The target was thiol reductase thioredoxin.

Target sequence: MYWKFIHLELKSMTGIKGVWIRDVMELNEENFDREVIRSKIPVFVFFWASWCTACKRTQEMVKKLDGEYSEKMKIHSLNVDRNFTISERYNIRGVPTFIVFVDGSETKREIGAKSKKQLEEMISEFV

Starting nanobody (VHH), numbered sequentially along the chain: DVQLVESGGGSVQAGGSLRLSCAASGRTSSILEVAWFRQAPGKEREFVVAILWSSGSASYADSVKGRFTISVDNAKDTVYLQMNSLKPEDTAVYYCAATVSLGSFSRFRRYWGLGTQVTVSS

Modelled complex:
């Protein structure tokens, strides 16, 4: 299947060993301006924390969304405990939180666990 | 509410060691994670290390890996930061912070100590 070969070429051997599925890019205070603020396309950011049980399942959904939408939207994640300044800037008081940025500005926010369908609906407005 | 009191700061020469303590009181059963941050003069506050309250699993900033070790004493509700091989670049006010559940994983609040000064002279 040509789709699998193209996908494998970009993300290594996905699906054969779980360790080969690439995580989405982790944002930090060094890359946030470049990847979010100065992005020329919409950016979907998944805010999470290691102590957040629901965030584990959500991470798997976000990986799938990245595979499906990566050409039209940047899909990234950010650990709220590792990135205190950014977390305070956007007033993150619950996890998981999902924010869509357009032209560097927060445009939409969803708080709490969501289904993949709900996240797709959130993203589809911007693609 | 959770209250945090840091102690163990001080002055030491490069290559030396210090042990910081963060004693927690109040709603300590609701603590999810404790972290250490530091702020040097003229710099923004930066992450140093965090430990999950229940599991003891820890993660470290790259700049301190191999030199710093975090641990928790659940009997005393106290987190310790052992700092070895200290460098002048480690000079900062060290703050501990606790992330506390507000009854669900989706809602939380952070509490901060007042900080303890660490000074490493060459």
């Amino acid at each position: 299947m040509y789709w699998k070969f193209i996908h494998l070429e970009l993300k290594s051997m996905t699906g054969i060993k779980g360790v080969w599925i690439r995580d989405v890019m982790e944002l930090n205070e060094e890359n946030f301006d470049r990847e979010v603020i100065r992005s020329k396309i919409p950016v979907f950011v998944f805010f999470w924390a290691s102590w957040c049980t629901a965030c584990k399942r959500t991470q798997e959904m976000v990986k799938k969304l990245d595979g499906e939408y990566s050409e039209k939207m940047k899909i990234h994640s950010l650990n709220v405990d590792r990135n205190f300044t950014i977390s305070e800037r956007y007033n993150i008081r619950g996890v998981p939180t999902f924010i869509v940025f357009v032209d560097g500005s927060e445009t939409k926010r969803e708080i709490g666990a969501k289904s993949k369908k709900q996240l797709e609906e959130m993203i589809s407005e911007f693609v | 509410d959770v209250q945090l009191v840091e102690s163990g700061g001080g002055s030491v020469q490069a290559g030396g060691s210090l042990r910081l303590s963060c004693a927690a009181s109040g709603r300590t059963s609701s603590i999810l994670e404790v972290a250490w941050f530091r702020q040097a003069p003229g710099k923004e506050r930066e992450f140093v290390v965090a430990i999950l309250w229940s599991s003891g699993s820890a993660s470290y900033a790259d700049s301190v890996k191999g030199r710093f070790t975090i641990s928790v004493d659940n009997a005393k509700d106290t987190v310790y930061l052992q700092m070895n091989s200290l460098k002048p670049e480690d000079t900062a006010v060290y703050y501990c912070a606790a992330t506390v559940s507000l009854g669900s994983f989706s809602r939380f609040r952070r509490y901060w100590g007042l900080g303890t000064q660490v000074t490493v002279s060459s």

All structures and effects described here are model predictions, and none has been measured experimentally.

## Step 1: L52S/F105S/F108W

L52S/F105S/F108W sharply decreased predicted affinity, and the starting nanobody remained the working design. Binder Leu52 in CDR2 had packed against target Trp51. In CDR3, Phe108 had lain against target Trp51, Arg93, Gly94 and Val95, with a backbone hydrogen bond to Arg93, while Phe105 only grazed the target. The variant could not be placed reliably, and no single mutation could be blamed.

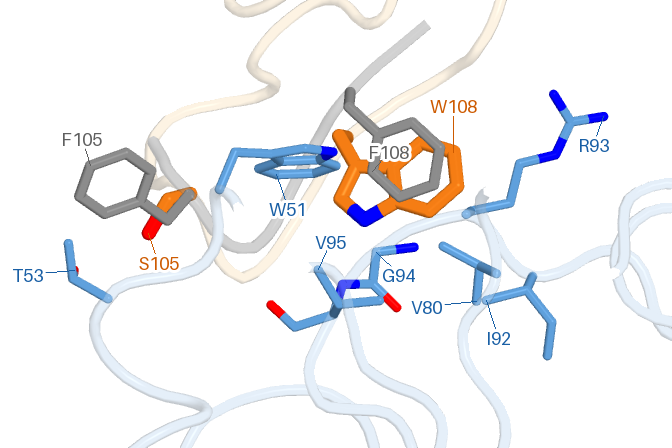
F108W and F105S near target Trp51, Thr53, Val80 and Ile92 to Val95, with old side chains in gray, new ones in orange and target residues in blue. In every panel, a dashed line is a polar contact in that particular model; the text goes by what most predictions agree on, which may be fewer bonds.

## Step 2: L52Y

With L52Y alone, predicted affinity was lower, and the mutation was discarded. Leucine had offered a compact nonpolar surface to target Trp51, whereas tyrosine gave no dependable pose. A larger, rigid ring may fit poorly beside that indole.

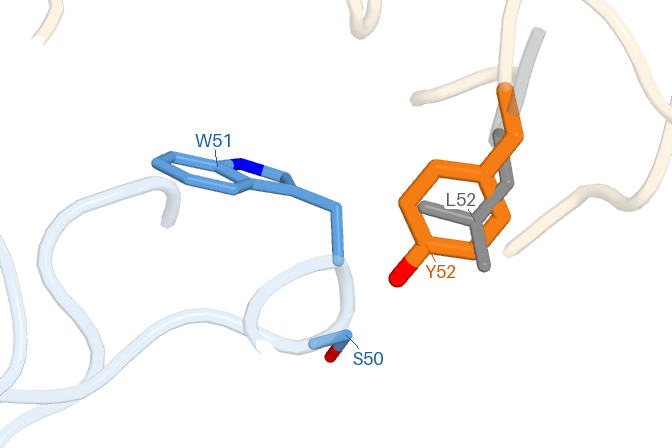
L52Y beside target Ser50 and Trp51.

## Step 3: S106G

S106G was predicted to strengthen binding and entered the working design. This CDR3 position kept its backbone hydrogen bond to target Val95, which needs no side chain. Elsewhere, binder Thr99 gained a hydrogen bond to target Asp81 and binder Arg110 packed against Phe84, while Phe108 lost contact with Val95. Glycine may have let the loop settle more favorably.

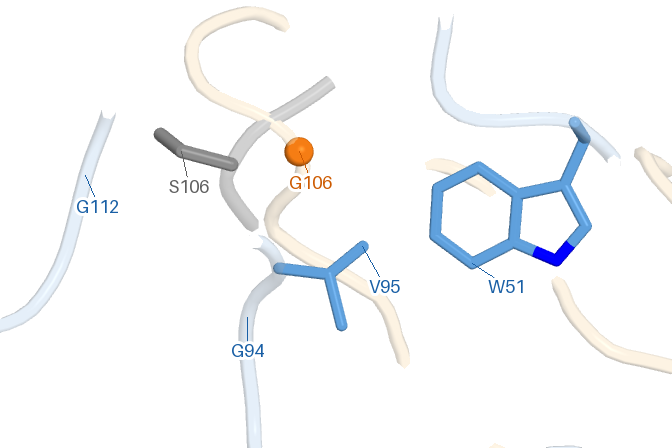
S106G with target Trp51, Gly94, Val95 and Gly112.

## Step 4: S57G

S57G was predicted to be neutral and was not retained. Neither serine nor glycine at this CDR2 position made a persistent contact with the target, consistent with the lack of effect.

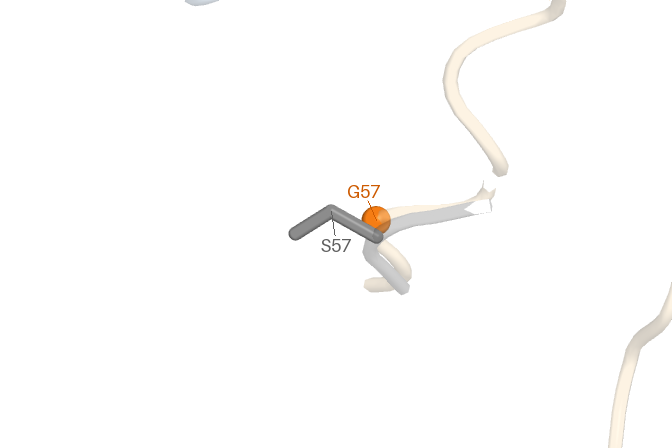
S57G, with no target residue near enough to be drawn.

## Step 5: T99S

Predicted affinity increased with T99S, which was carried forward. Thr99 in CDR3 had packed against target Trp51 and hydrogen-bonded to Asp81, and serine kept only the hydrogen bond. The hydroxyl thus appeared to be the useful group, and removing the methyl may have eased crowding near Trp51.

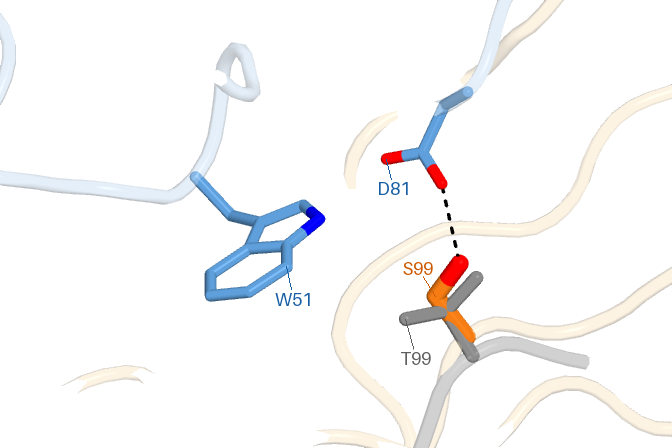
T99S next to target Trp51 and Asp81.

## Step 6: G106L/F108A

G106L/F108A was predicted to be strongly deleterious and was rejected. Binder Phe108 had been nestled among target Trp51, Val80, Arg93 and Gly94, a space alanine could hardly fill. Leucine also added bulk where binder Gly106 bonded to the Val95 backbone. Either change could account for the lack of a reliable pose.

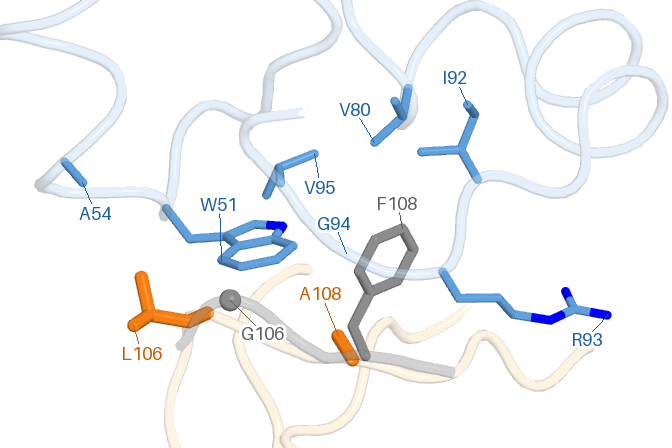
F108A and G106L, overlaid on the earlier pose, near target Trp51, Ala54, Val80 and Ile92 to Val95.

## Step 7: L32I/F105P/R110P

Predicted affinity fell steeply with L32I/F105P/R110P, leaving the working design unchanged. Leu32 in CDR1 had rested on target Trp51, and binder Phe105 had brushed Val95. Arg110 in CDR3 had formed a salt bridge with target Asp81 and a hydrogen bond to the Val80 backbone, neither of which a proline side chain can supply. Two prolines may also have distorted CDR3, but the binding mode was uncertain and the effects were not separated.

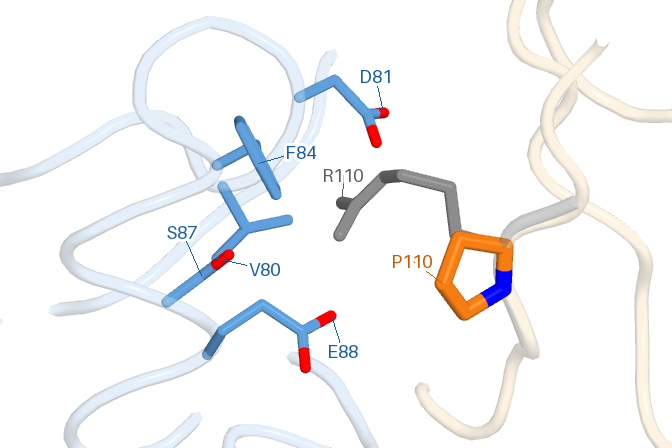
R110P, overlaid on the earlier pose, with target Val80, Asp81, Phe84, Ser87 and Glu88.

## Step 8: L32K/F105M/G106M

L32K/F105M/G106M was predicted to weaken binding greatly and was dropped. The contacts did not explain this: binder Lys32 still packed against target Trp51, Met105 still grazed Val95, and Met106 kept the backbone hydrogen bond. A charge beside the indole or added bulk at position 106 may have been costly.

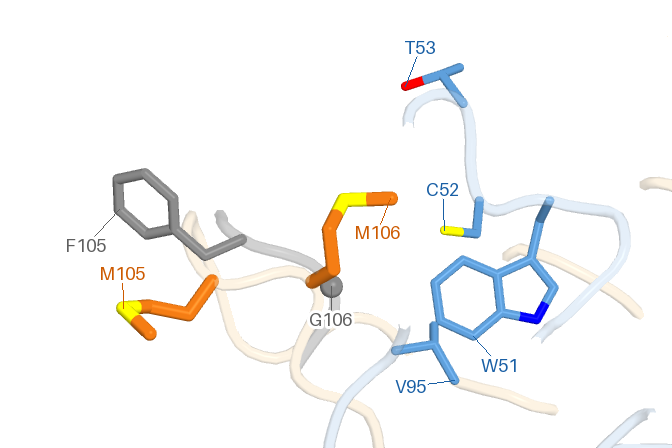
G106M and F105M near target Trp51, Cys52, Thr53 and Val95.

## Step 9: L52F

Predicted affinity was much lower with L52F, so binder Leu52 was kept. Phenylalanine touched target Ser50 and Trp51 just as leucine had, leaving no lost contact to account for the decrease. Together with the tyrosine variant, this suggested that the site suits a branched aliphatic side chain better than an aromatic ring.

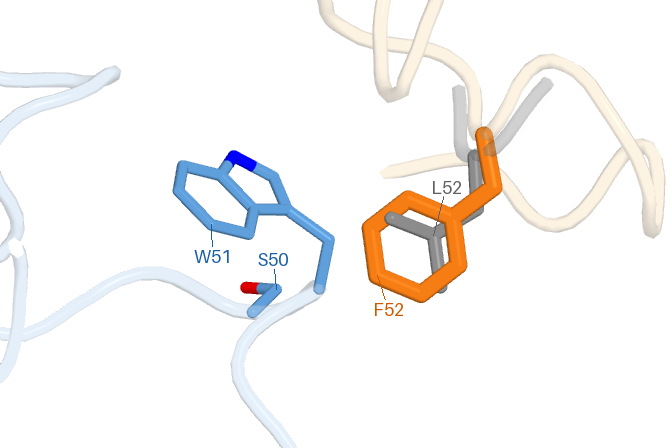
L52F beside target Ser50 and Trp51.

## Step 10: E33R

E33R caused a large decrease in predicted affinity and was not adopted. Glu33 in CDR1 had packed against target Trp51 and Asp81, despite sharing the latter's negative charge. Arginine could in principle have paired with Asp81, yet no credible pose emerged. Its length, or its charge near binder Arg110, may have outweighed that attraction.

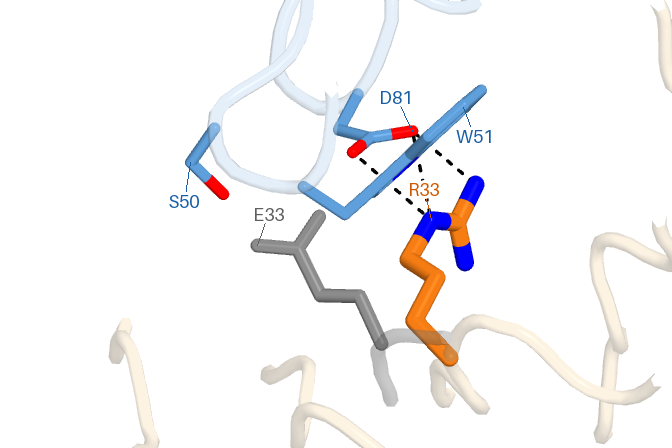
E33R with target Ser50, Trp51 and Asp81.

## Step 11: A35E/R107L

A35E/R107L was predicted to be beneficial, and both mutations joined the working design. Ala35 in CDR1 had made no lasting target contact, and glutamate brought a like charge near target Asp81. In CDR3, Leu107 skimmed target Arg93 and Gly94 as arginine had. These contacts offered no clear explanation. Removing a positive charge near Arg93 may have helped, but neither mutation was tried alone.

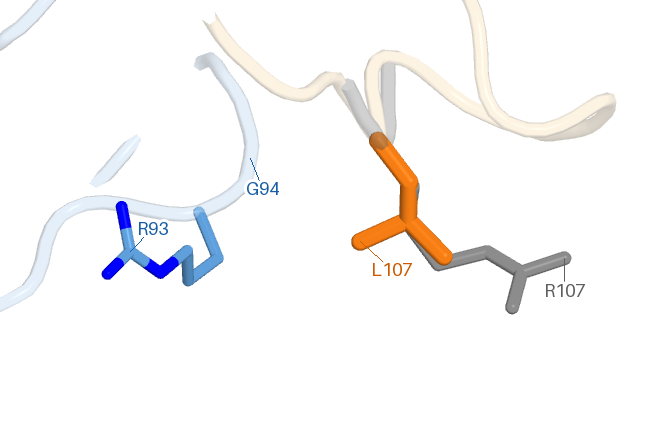
R107L near target Arg93 and Gly94.

## Step 12: L32F/E33R/G103E

L32F/E33R/G103E lowered predicted affinity substantially and was discarded. Binder Leu32 and Glu33 had both lain against target Trp51, whereas Gly103 in CDR3 had no stable contact. The variant's placement was unreliable. E33R had already been strongly unfavorable alone and may have been sufficient here.

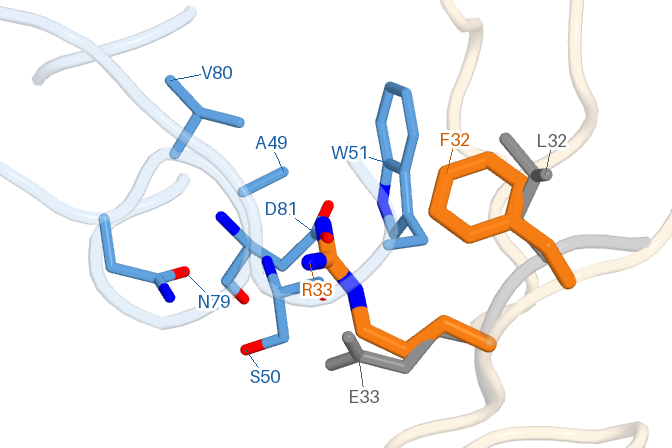
E33R and L32F, overlaid on the earlier pose, near target Ala49 to Trp51 and Asn79 to Asp81.

## Step 13: L32N

L32N was predicted to weaken binding markedly, and the working design was left as it stood. A shorter, polar amide replaced the leucine that had packed against target Trp51, and no convincing pose was obtained. In this sequence background, asparagine may have been unable to make up for the lost nonpolar surface.

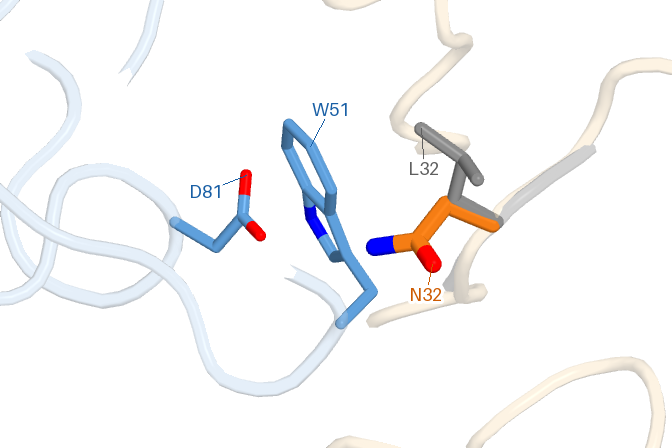
L32N, overlaid on the earlier pose, with target Trp51 and Asp81.

## Step 14: F108L

With F108L, predicted affinity dropped sharply, so binder Phe108 stayed. Its ring had contacted target Trp51, Val80, Arg93 and Gly94, with its backbone bonded to Arg93. Leucine preserved hydrophobicity but yielded no well-defined pose, suggesting that the size and flat shape of the phenyl ring mattered.

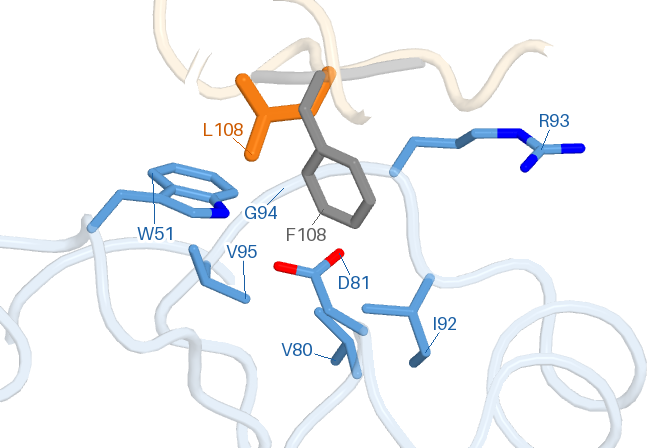
F108L, overlaid on the earlier pose, among target Trp51, Val80, Asp81 and Ile92 to Val95.

## Step 15: G106S/L107P

G106S/L107P was predicted to be highly deleterious and was rejected. It reversed the favorable change at binder position 106 and replaced Leu107, which had only lightly touched target Arg93 and Gly94. No reliable pose remained. Because serine had been compatible with the starting pose, proline was the likelier cause, perhaps by constraining the backbone between the hydrogen bonds to target Val95 and Arg93.

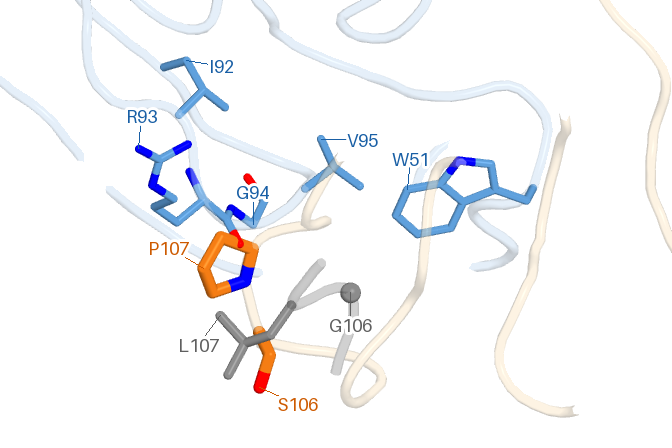
G106S and L107P, overlaid on the earlier pose, near target Trp51 and Ile92 to Val95.

## Step 16: L32N/S59Q/F105G

Predicted affinity was higher with L32N/S59Q/F105G, and all three mutations were kept. Binder Asn32 packed against target Trp51, Gln59 in CDR2 preserved serine's hydrogen bond to Arg82, and Gly105 still grazed Val95. Binder Ser99 also gained a hydrogen bond to Trp51. Since L32N alone had been strongly unfavorable, its effect appeared to depend on one or both partners. Glutamine's reach or glycine's flexibility may have contributed, but neither was isolated.

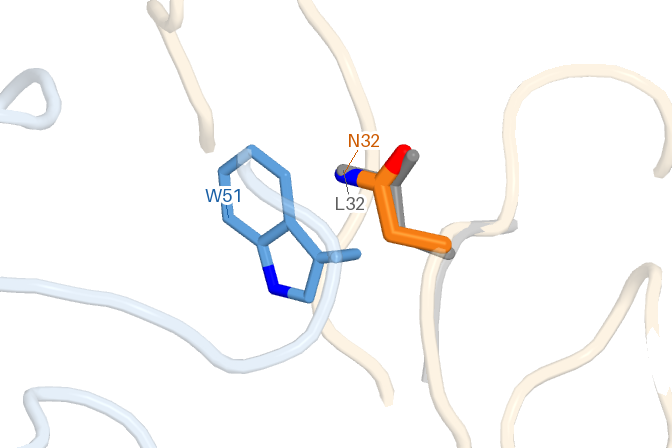
L32N beside target Trp51.

## Final design and target preferences

The best design carried L32N/A35E/S59Q/T99S/F105G/S106G/R107L. Its interface was modelled with confidence, and its predicted affinity was much higher than that of the starting nanobody.

Final sequence: DVQLVESGGGSVQAGGSLRLSCAASGRTSSINEVEWFRQAPGKEREFVVAILWSSGSAQYADSVKGRFTISVDNAKDTVYLQMNSLKPEDTAVYYCAASVSLGSGGLFRRYWGLGTQVTVSS

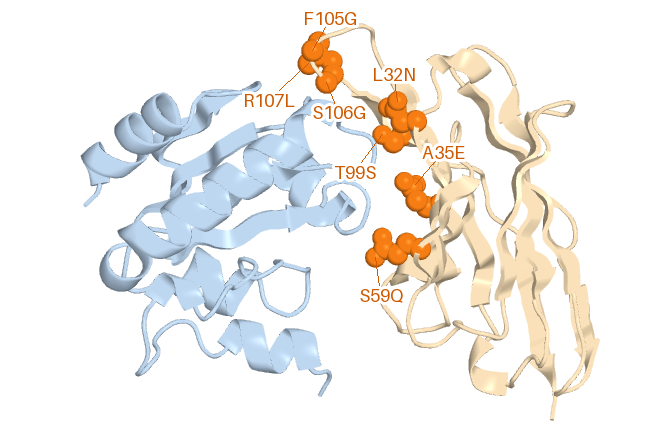
The whole final complex, with the target in pale blue, the binder in pale orange and side chains that differ from the start as orange spheres.

The predictions favored a close fit around target Trp51, with phenylalanine at binder position 108, leucine at 52, glutamate at 33 and a small hydroxyl at 99 bonding to both Trp51 and Asp81. Position 32 depended on context, accepting asparagine only alongside S59Q/F105G. Target Arg93 and Val95 were engaged through the backbones of binder residues 108 and 106, with glycine preferred at 106.

Target Asp81 paired with binder Arg110, while target Arg82 formed a salt bridge with Glu33, hydrogen-bonded to Gln59 and packed against framework Phe47. Target Phe84 was covered by Arg110 and framework Phe37, Arg45 and Trp112, although no framework position was varied.

On single mutations, the predictions argued against aromatic rings at binder position 52, arginine at 33 and leucine at 108. Bulk at 106 and prolines in CDR3 also appeared best avoided, though that evidence came only from combined mutations.